Refining a nanobody against a Geodermatophilus DUF6318 protein

The surface this nanobody covers is built from helices, neighbouring strands and loops of a DUF6318 domain-containing protein from Geodermatophilus. It mixes hydrophobic side chains with polar and charged ones, and the binder meets it mainly through its CDR2 and CDR3 loops.

Target sequence: MGRAARTAAALVVATAALAGCSEAEPASETLPSTSAQAAPTTEALPPLGPADFPMPPEARQKTPAGAVEFTRYYMALGNHIATGPLDPEPLLELSNGCNTCQMVVDSYAADRTAGYMYGPSTYTFAESGPAMIEGDTAAVGFIYAESALTVYRPNGEVVQERSAAATGTLQSGAQLTWDAERVTWLVQILTVG

Starting nanobody: QVQLVESGGGLVQPGGSLRLSCAASGSIFRLSLMGWYRQAPGKQRELVAHISASGSTNYADSVKGRFTISRDNAKNTVYLQMNSLKPEDTAVYYCNELRLKGGSLGRINNLEVISWGQGTQVTVSS

The predicted pose of the binder on its target:
Amino acid sequence: MGRAARTAAALVVATAALAGCSEAEPASETLPSTSAQAAPTTEALPPLGPADFPMPPEARQKTPAGAVEFTRYYMALGNHIATGPLDPEPLLELSNGCNTCQMVVDSYAADRTAGYMYGPSTYTFAESGPAMIEGDTAAVGFIYAESALTVYRPNGEVVQERSAAATGTLQSGAQLTWDAERVTWLVQILTVG
Amino acid sequence: QVQLVESGGGLVQPGGSLRLSCAASGSIFRLSLMGWYRQAPGKQRELVAHISASGSTNYADSVKGRFTISRDNAKNTVYLQMNSLKPEDTAVYYCNELRLKGGSLGRINNLEVISWGQGTQVTVSS
Repeated sequence: MGRAARTAAALVVATAALAGCSEAEPASETLPSTSAQAAPTTEALPPLGPADFPMPPEARQKTPAGAVEFTRYYMALGNHIATGPLDPEPLLELSNGCNTCQMVVDSYAADRTAGYMYGPSTYTFAESGPAMIEGDTAAVGFIYAESALTVYRPNGEVVQERSAAATGTLQSGAQLTWDAERVTWLVQILTVG
Repeated sequence: QVQLVESGGGLVQPGGSLRLSCAASGSIFRLSLMGWYRQAPGKQRELVAHISASGSTNYADSVKGRFTISRDNAKNTVYLQMNSLKPEDTAVYYCNELRLKGGSLGRINNLEVISWGQGTQVTVSS
């Protein structure tokens, strides 16, 4: 009674196992150890922004929505840097000839060198209508606000002359240029209030 | 205390040029953002130009294209090259140390003057 039916079922199971493991499981894994040597040959974009605050893929699109999301990310990155180690390099790397951006970068760097630290701060960002794209440039309007900023010495003393009240709502704008090599926008002009 | 010493002012005819210099003493932080203000007789002081530690510049609309701010970090010196001078440029010119009040993106236009020089007179007249 142990006849041909049991052996036929075993072969079908083996065939199903091969088909099941070919496409869905290993190709969908995100673990770098599976194909570390092959990963550099994929079309995945190199990450942008700090490792602890990476630029989202939505910000890396040459579209009106992408321009808005890049600008949102840029302003958020400024807050991230301010509430962390005051390492302003990412703000400069994501700009091109932006004088006001450079001025903020220099100010963060100076406060870092002085050993100053920033207290917790919050911000709001609201786009003001659709972004305008013309060729490789974009114009983004937005409303921006920051909470009060308290600056501390390493010993915890408040540095009153570096501290500031909340900004209130600020009518703001950015002019962006597209960098096709890095696949990102760059800030060229930034106006905040 | 930081000292700022201006030089290079004087009397010049309309269309002429002057080069102002500002020697600064103090830490490198005090040279990170430098500027020039001017005050004409009977008027409020106004910003003319500023320059960041990395050399990024900004100008008042009234002087754009005619004035150039520059810096020499090795000499702790800031310059204002003034070309195509007009009688309206007659003022006392002050070198300044500036900073952002709270150095955040929300405050990029929120400059404050930390230090003032004694000023140098510029007179543009025929």

Every structure here is a computed model, and whether a swap strengthens, weakens or maintains binding is likewise calculated, not measured. Residues are numbered sequentially along each chain, not by an antibody scheme. Each design is made from and compared with the reference, the best design so far, which at first is the starting nanobody.

Do G102A, L105F and N109A together favour binding or disfavour it? Neither, the prediction suggests. In CDR3, Ala102 loses the backbone hydrogen bond that glycine makes to target Arg162, and Ala109 loses asparagine's bond to the backbone of target Gly193. Phe105 keeps leucine's contacts with target Tyr74, Met75, Gly78 and Val104, and also reaches Leu91, Tyr144 and Leu190. Extra packing may offset the lost bonds, but the effects cannot be separated. The reference stays.

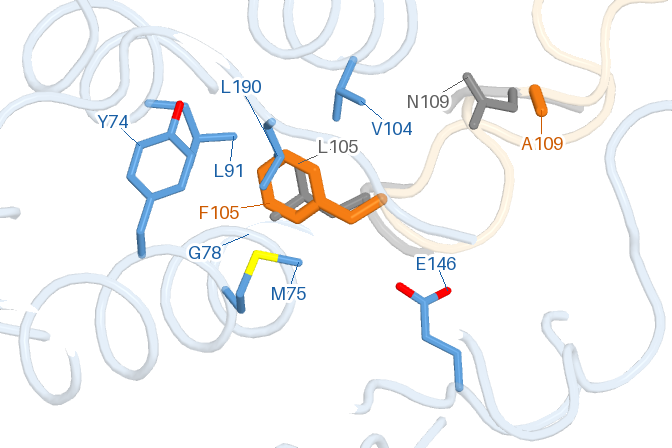
L105F and N109A with target Tyr74, Met75, Val104 and Leu190, showing old side chains in gray, new ones in orange and target residues in blue. The close-ups each come from a single predicted structure, whose polar contacts are dashed; the discussion ignores those that don't recur across predictions.

Might the I108F variant be expected to bind the target more poorly? Yes, poorer binding is expected. The binder's Ile108, in CDR3, nestles among target Thr100, Val104, Leu190 and Val192. With phenylalanine, the model cannot place the binder reliably, so the new contacts are unknown. The rigid ring may be too bulky here, and isoleucine is retained.

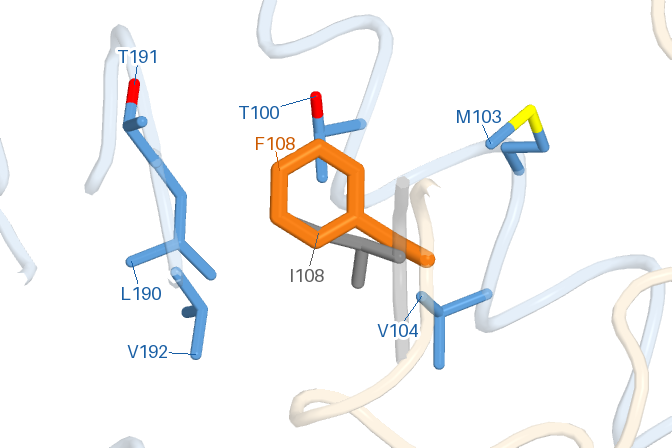
I108F with target Thr100, Val104, Leu190 and Val192.

If you tried L105I in the binder, what outcome would you anticipate? Essentially no change in predicted binding. Isoleucine keeps leucine's contacts with target Tyr74, Met75, Gly78 and Val104, adding one with Leu190 and a backbone hydrogen bond to Tyr108. In this setting, either isomer seems able to fill the hydrophobic patch. The reference keeps leucine.

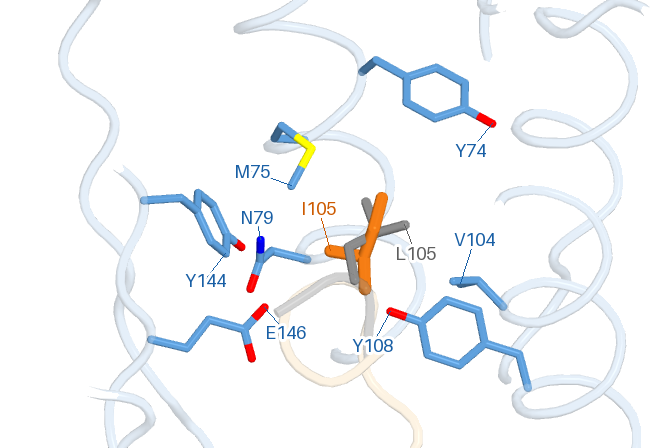
L105I with target Tyr74, Met75, Val104 and Tyr108.

Does G103P favour binding or disfavour it? It favours it strongly in the prediction. The binder's Gly103, in CDR3, only grazes the target, whereas proline rests against target Ser107, Tyr108 and Tyr118. Binder Ser56 also gains a hydrogen bond to target Asn99. Proline's compact ring suits aromatic neighbours and restricts the backbone, so it may both fill a gap and steady the loop. This design becomes the reference.

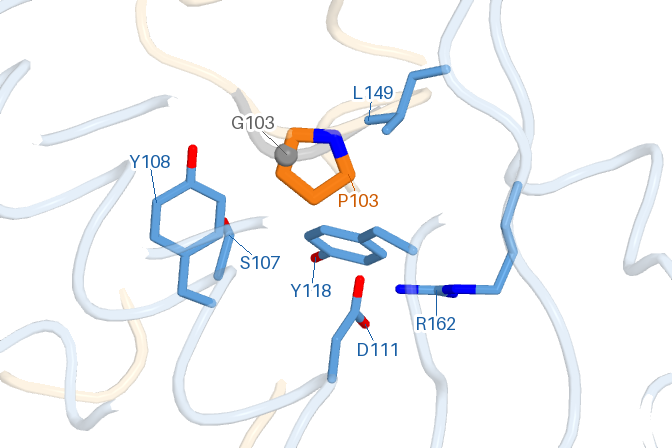
G103P with target Ser107, Tyr108 and Tyr118.

Might S56V be expected to weaken binding? No; it should be similar. In CDR2, Ser56 hydrogen-bonds to the side chain and backbone of target Asn99 and touches Gln102. Valine gives up the bonds but lies against both residues, which suggests that the hydroxyl is dispensable. The swap is not kept.

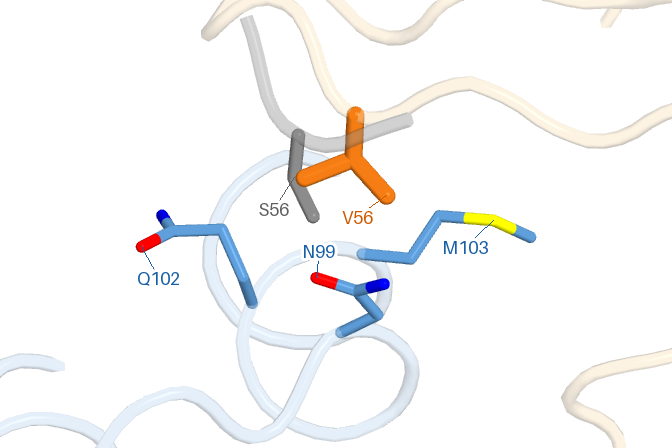
S56V with target Asn99, Gln102 and Met103.

What would you anticipate from L111M? A decline in predicted binding. Leucine and methionine at this CDR3 position both just brush target Met103. Binder Ser56 loses a hydrogen bond to target Asn99, but since S56V tolerates that loss, the contacts do not explain the result well. Leu111 stays.

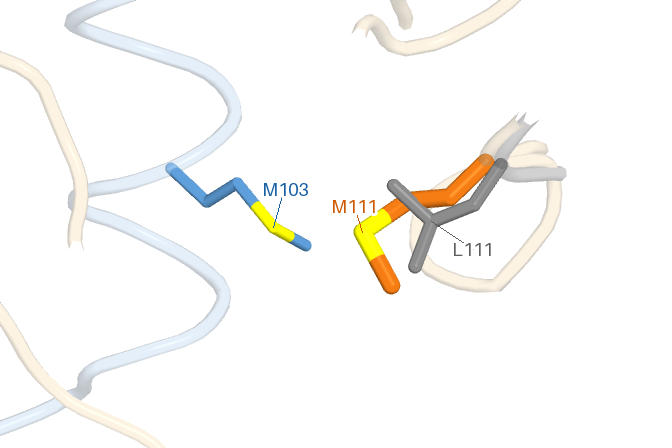
L111M with target Met103.

Does L105I, now alongside the binder's Pro103, favour binding or disfavour it? It disfavours it, by a large predicted margin. Isoleucine again keeps leucine's contacts and adds target Leu190 and Tyr108. Some other CDR3 contacts appear, but binder Leu33 loses touch with target Met103, and binder Ser54 loses its hydrogen bonds to target Asp106. Perhaps a proline-stiffened loop cannot absorb the change in branching without disturbing the other loops. A swap that is neutral in one background need not be in another, and the reference stands.

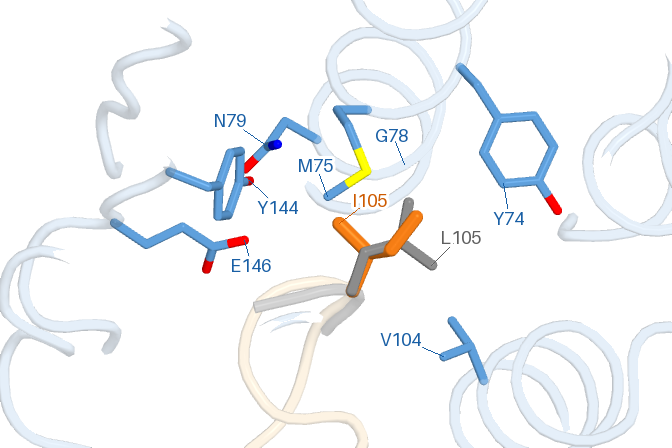
L105I with target Tyr74, Met75, Gly78 and Val104.

Might a variant with S56A, R99S and N109R be expected to bind more poorly? No; it should bind better. In CDR2, Ala56 gives up serine's hydrogen bonds but lies against target Asn99 and Gln102. In CDR3, Arg99 sits close to the like-charged target Arg162, while Ser99 hydrogen-bonds to it. Arg109 bonds to the backbone of target Gly193, which asparagine only skims in the reference. Relief of charge repulsion is plausible, though no single swap can take the credit. All three enter the new reference.

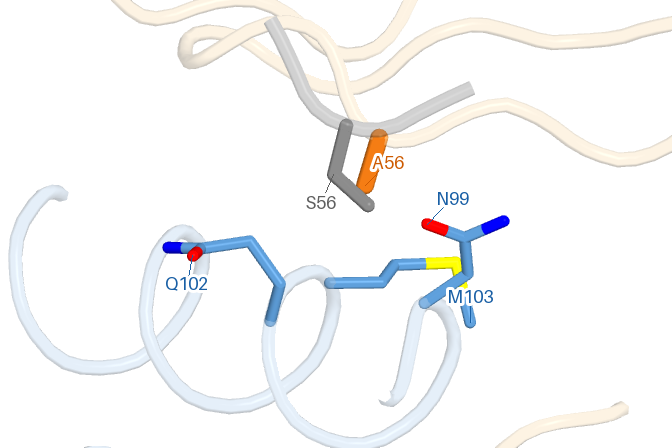
S56A with target Asn99, Gln102 and Met103.

If you tried L100F, what would you anticipate for binding? A predicted decline. The binder's Leu100, in CDR3, contacts target Met103 and Val104, and its backbone hydrogen-bonds to Arg162. Phenylalanine keeps only Met103, a residue that binder Leu33 loses and binder Ala56 picks up. The flat ring probably fits this spot less well than leucine, which is retained.

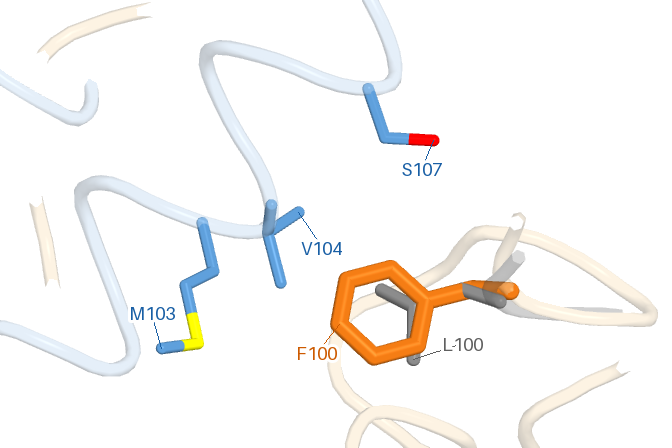
L100F with target Met103, Val104 and Ser107.

Do A56S, P103G and R109G together favour binding or disfavour it? They disfavour it heavily, according to the model. In the binder, Ser56 keeps target Gln102 but loses Asn99, Gly103 gives up proline's close fit against target Ser107 and Tyr118, and Gly109 loses the bond to target Gly193. Given the earlier G103P result, removing proline probably contributes, although this design does not isolate it. None of these swaps is kept.

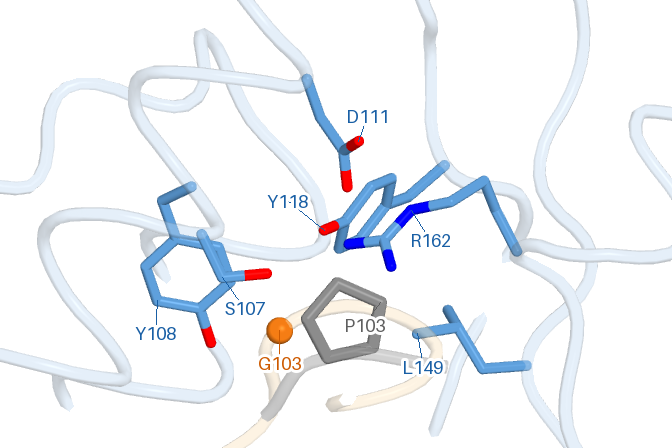
P103G with target Ser107, Tyr108 and Tyr118.

Might the I114L variant be expected to bind more poorly? No; binding should be similar. Neither residue at this CDR3 position makes lasting contact with the target, so a conservative swap presumably has little to disturb. The reference is unchanged.

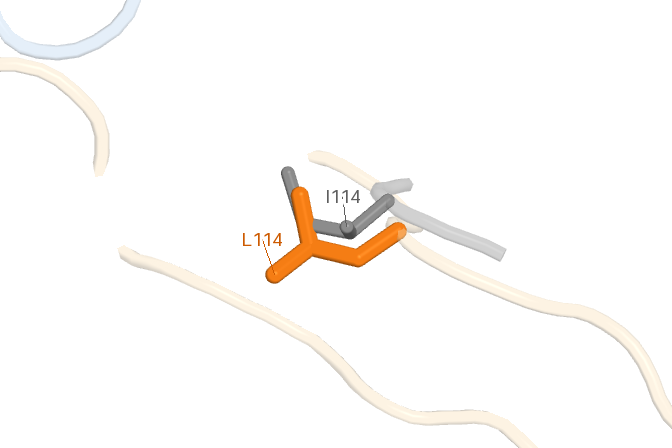
I114L, with no target residue near enough to be drawn.

What outcome would you anticipate from I28D? An improvement in predicted binding. Neither isoleucine nor aspartate at this CDR1 position engages the target consistently, although binder Leu100 gains a contact with target Ser107. Trading a hydrophobic side chain for a charged one could act indirectly on the loops, but the contacts leave the cause unclear. This design becomes the reference.

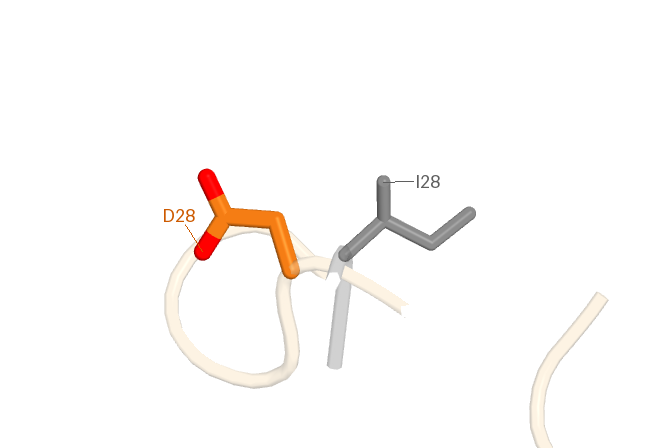
I28D, with no target residue within drawing range.

Does P103W favour binding or disfavour it? It disfavours it sharply in the prediction. Like proline, tryptophan touches target Tyr108 and Tyr118. It also reaches Leu86 and hydrogen-bonds to Asp111 and Tyr118, but loses Ser107, while binder Ile108 loses target Val192. Added contacts do not guarantee a better design: proline's small size and backbone restraint probably matter more. Pro103 stays.

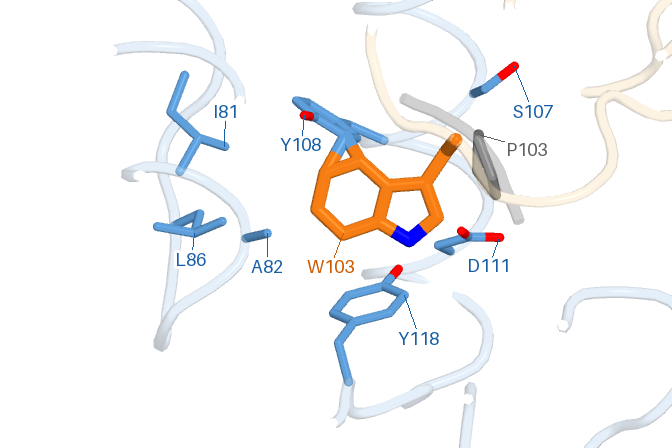
P103W with target Leu86, Tyr108, Asp111 and Tyr118.

Might L105A be expected to weaken binding? Yes, much poorer binding is expected. The binder's Leu105 sits against target Tyr74, Met75, Gly78 and Val104. With alanine, the binder settles in a different position, and this residue ends up by target Tyr118 and Arg162. Binder Ser52 also loses its packing against target Met103 and Asp106. A methyl group seems too small to anchor the loop in the hydrophobic patch, and leucine is kept.

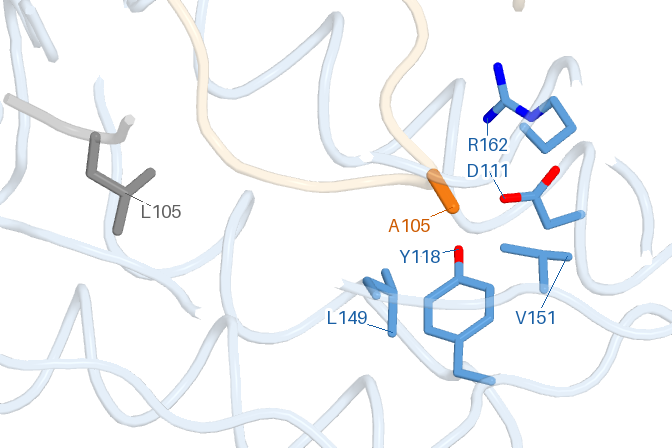
L105A, with the old binder laid onto the new pose, near target Tyr118 and Arg162.

If you tried S54T, G106S and I108V together, what would you anticipate? Essentially no change in predicted binding. In CDR2, Thr54 preserves serine's hydrogen bonds to target Gln102 and Asp106. In CDR3, Ser106 bonds to target Glu146, as the glycine backbone does, and adds contacts with Tyr144 and Val192. The shorter Val108 keeps target Thr100 and gains Met103 but loses Val104, Thr191 and Val192. Binder Thr57 and Ser99 lose their bonds to target Asn99 and Arg162, respectively. Gains and losses may cancel, and the reference stands.

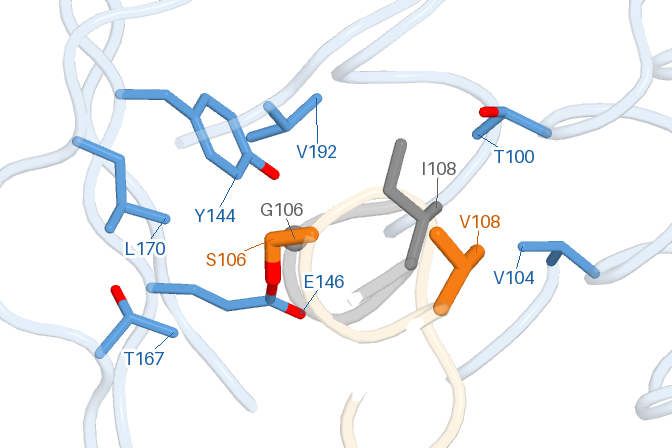
G106S and I108V with target Thr100, Val104, Tyr144, Glu146 and Val192.

The best design overall carries I28D, S56A, R99S, G103P and N109R. It is predicted to bind far better than the starting nanobody, and its interface is modelled with confidence.

Final nanobody: QVQLVESGGGLVQPGGSLRLSCAASGSDFRLSLMGWYRQAPGKQRELVAHISASGATNYADSVKGRFTISRDNAKNTVYLQMNSLKPEDTAVYYCNELSLKGPSLGRIRNLEVISWGQGTQVTVSS

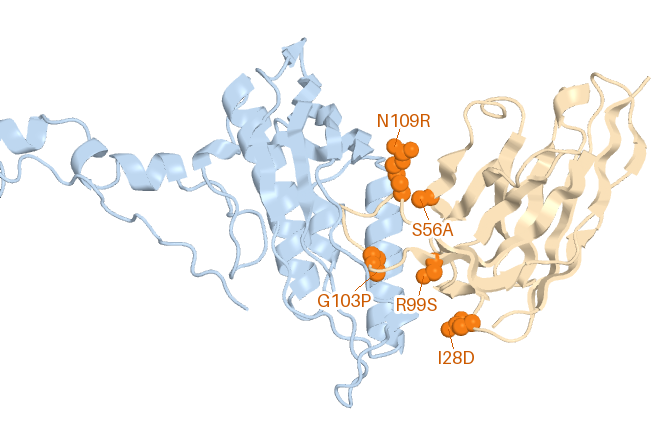
The final complex, with the target in pale blue, the binder in pale orange and side chains that differ from the start as orange spheres.

The predictions favour a binder whose CDR3 fits the target's hydrophobic surface closely. That means proline at 103 against target Tyr108 and Tyr118, leucine at 105 against target Tyr74, Met75 and Val104, and medium-sized aliphatic side chains at 100 and 108, around target Val104.

Polar contacts surround this core in the model. Binder Ser52 and Ser54 offer hydroxyls to target Asp106, and binder Ser104 and Arg107 engage target Glu146, although of these only position 54 is varied. A small residue at 56, serine at 99 and arginine at 109 are favoured as a set, and aspartate at 28 is favoured for unclear reasons.

The predictions argue against phenylalanine at binder positions 100 and 108, glycine or tryptophan at 103, methionine at 111 and alanine at 105. Once Pro103 is present, they also argue against isoleucine at 105.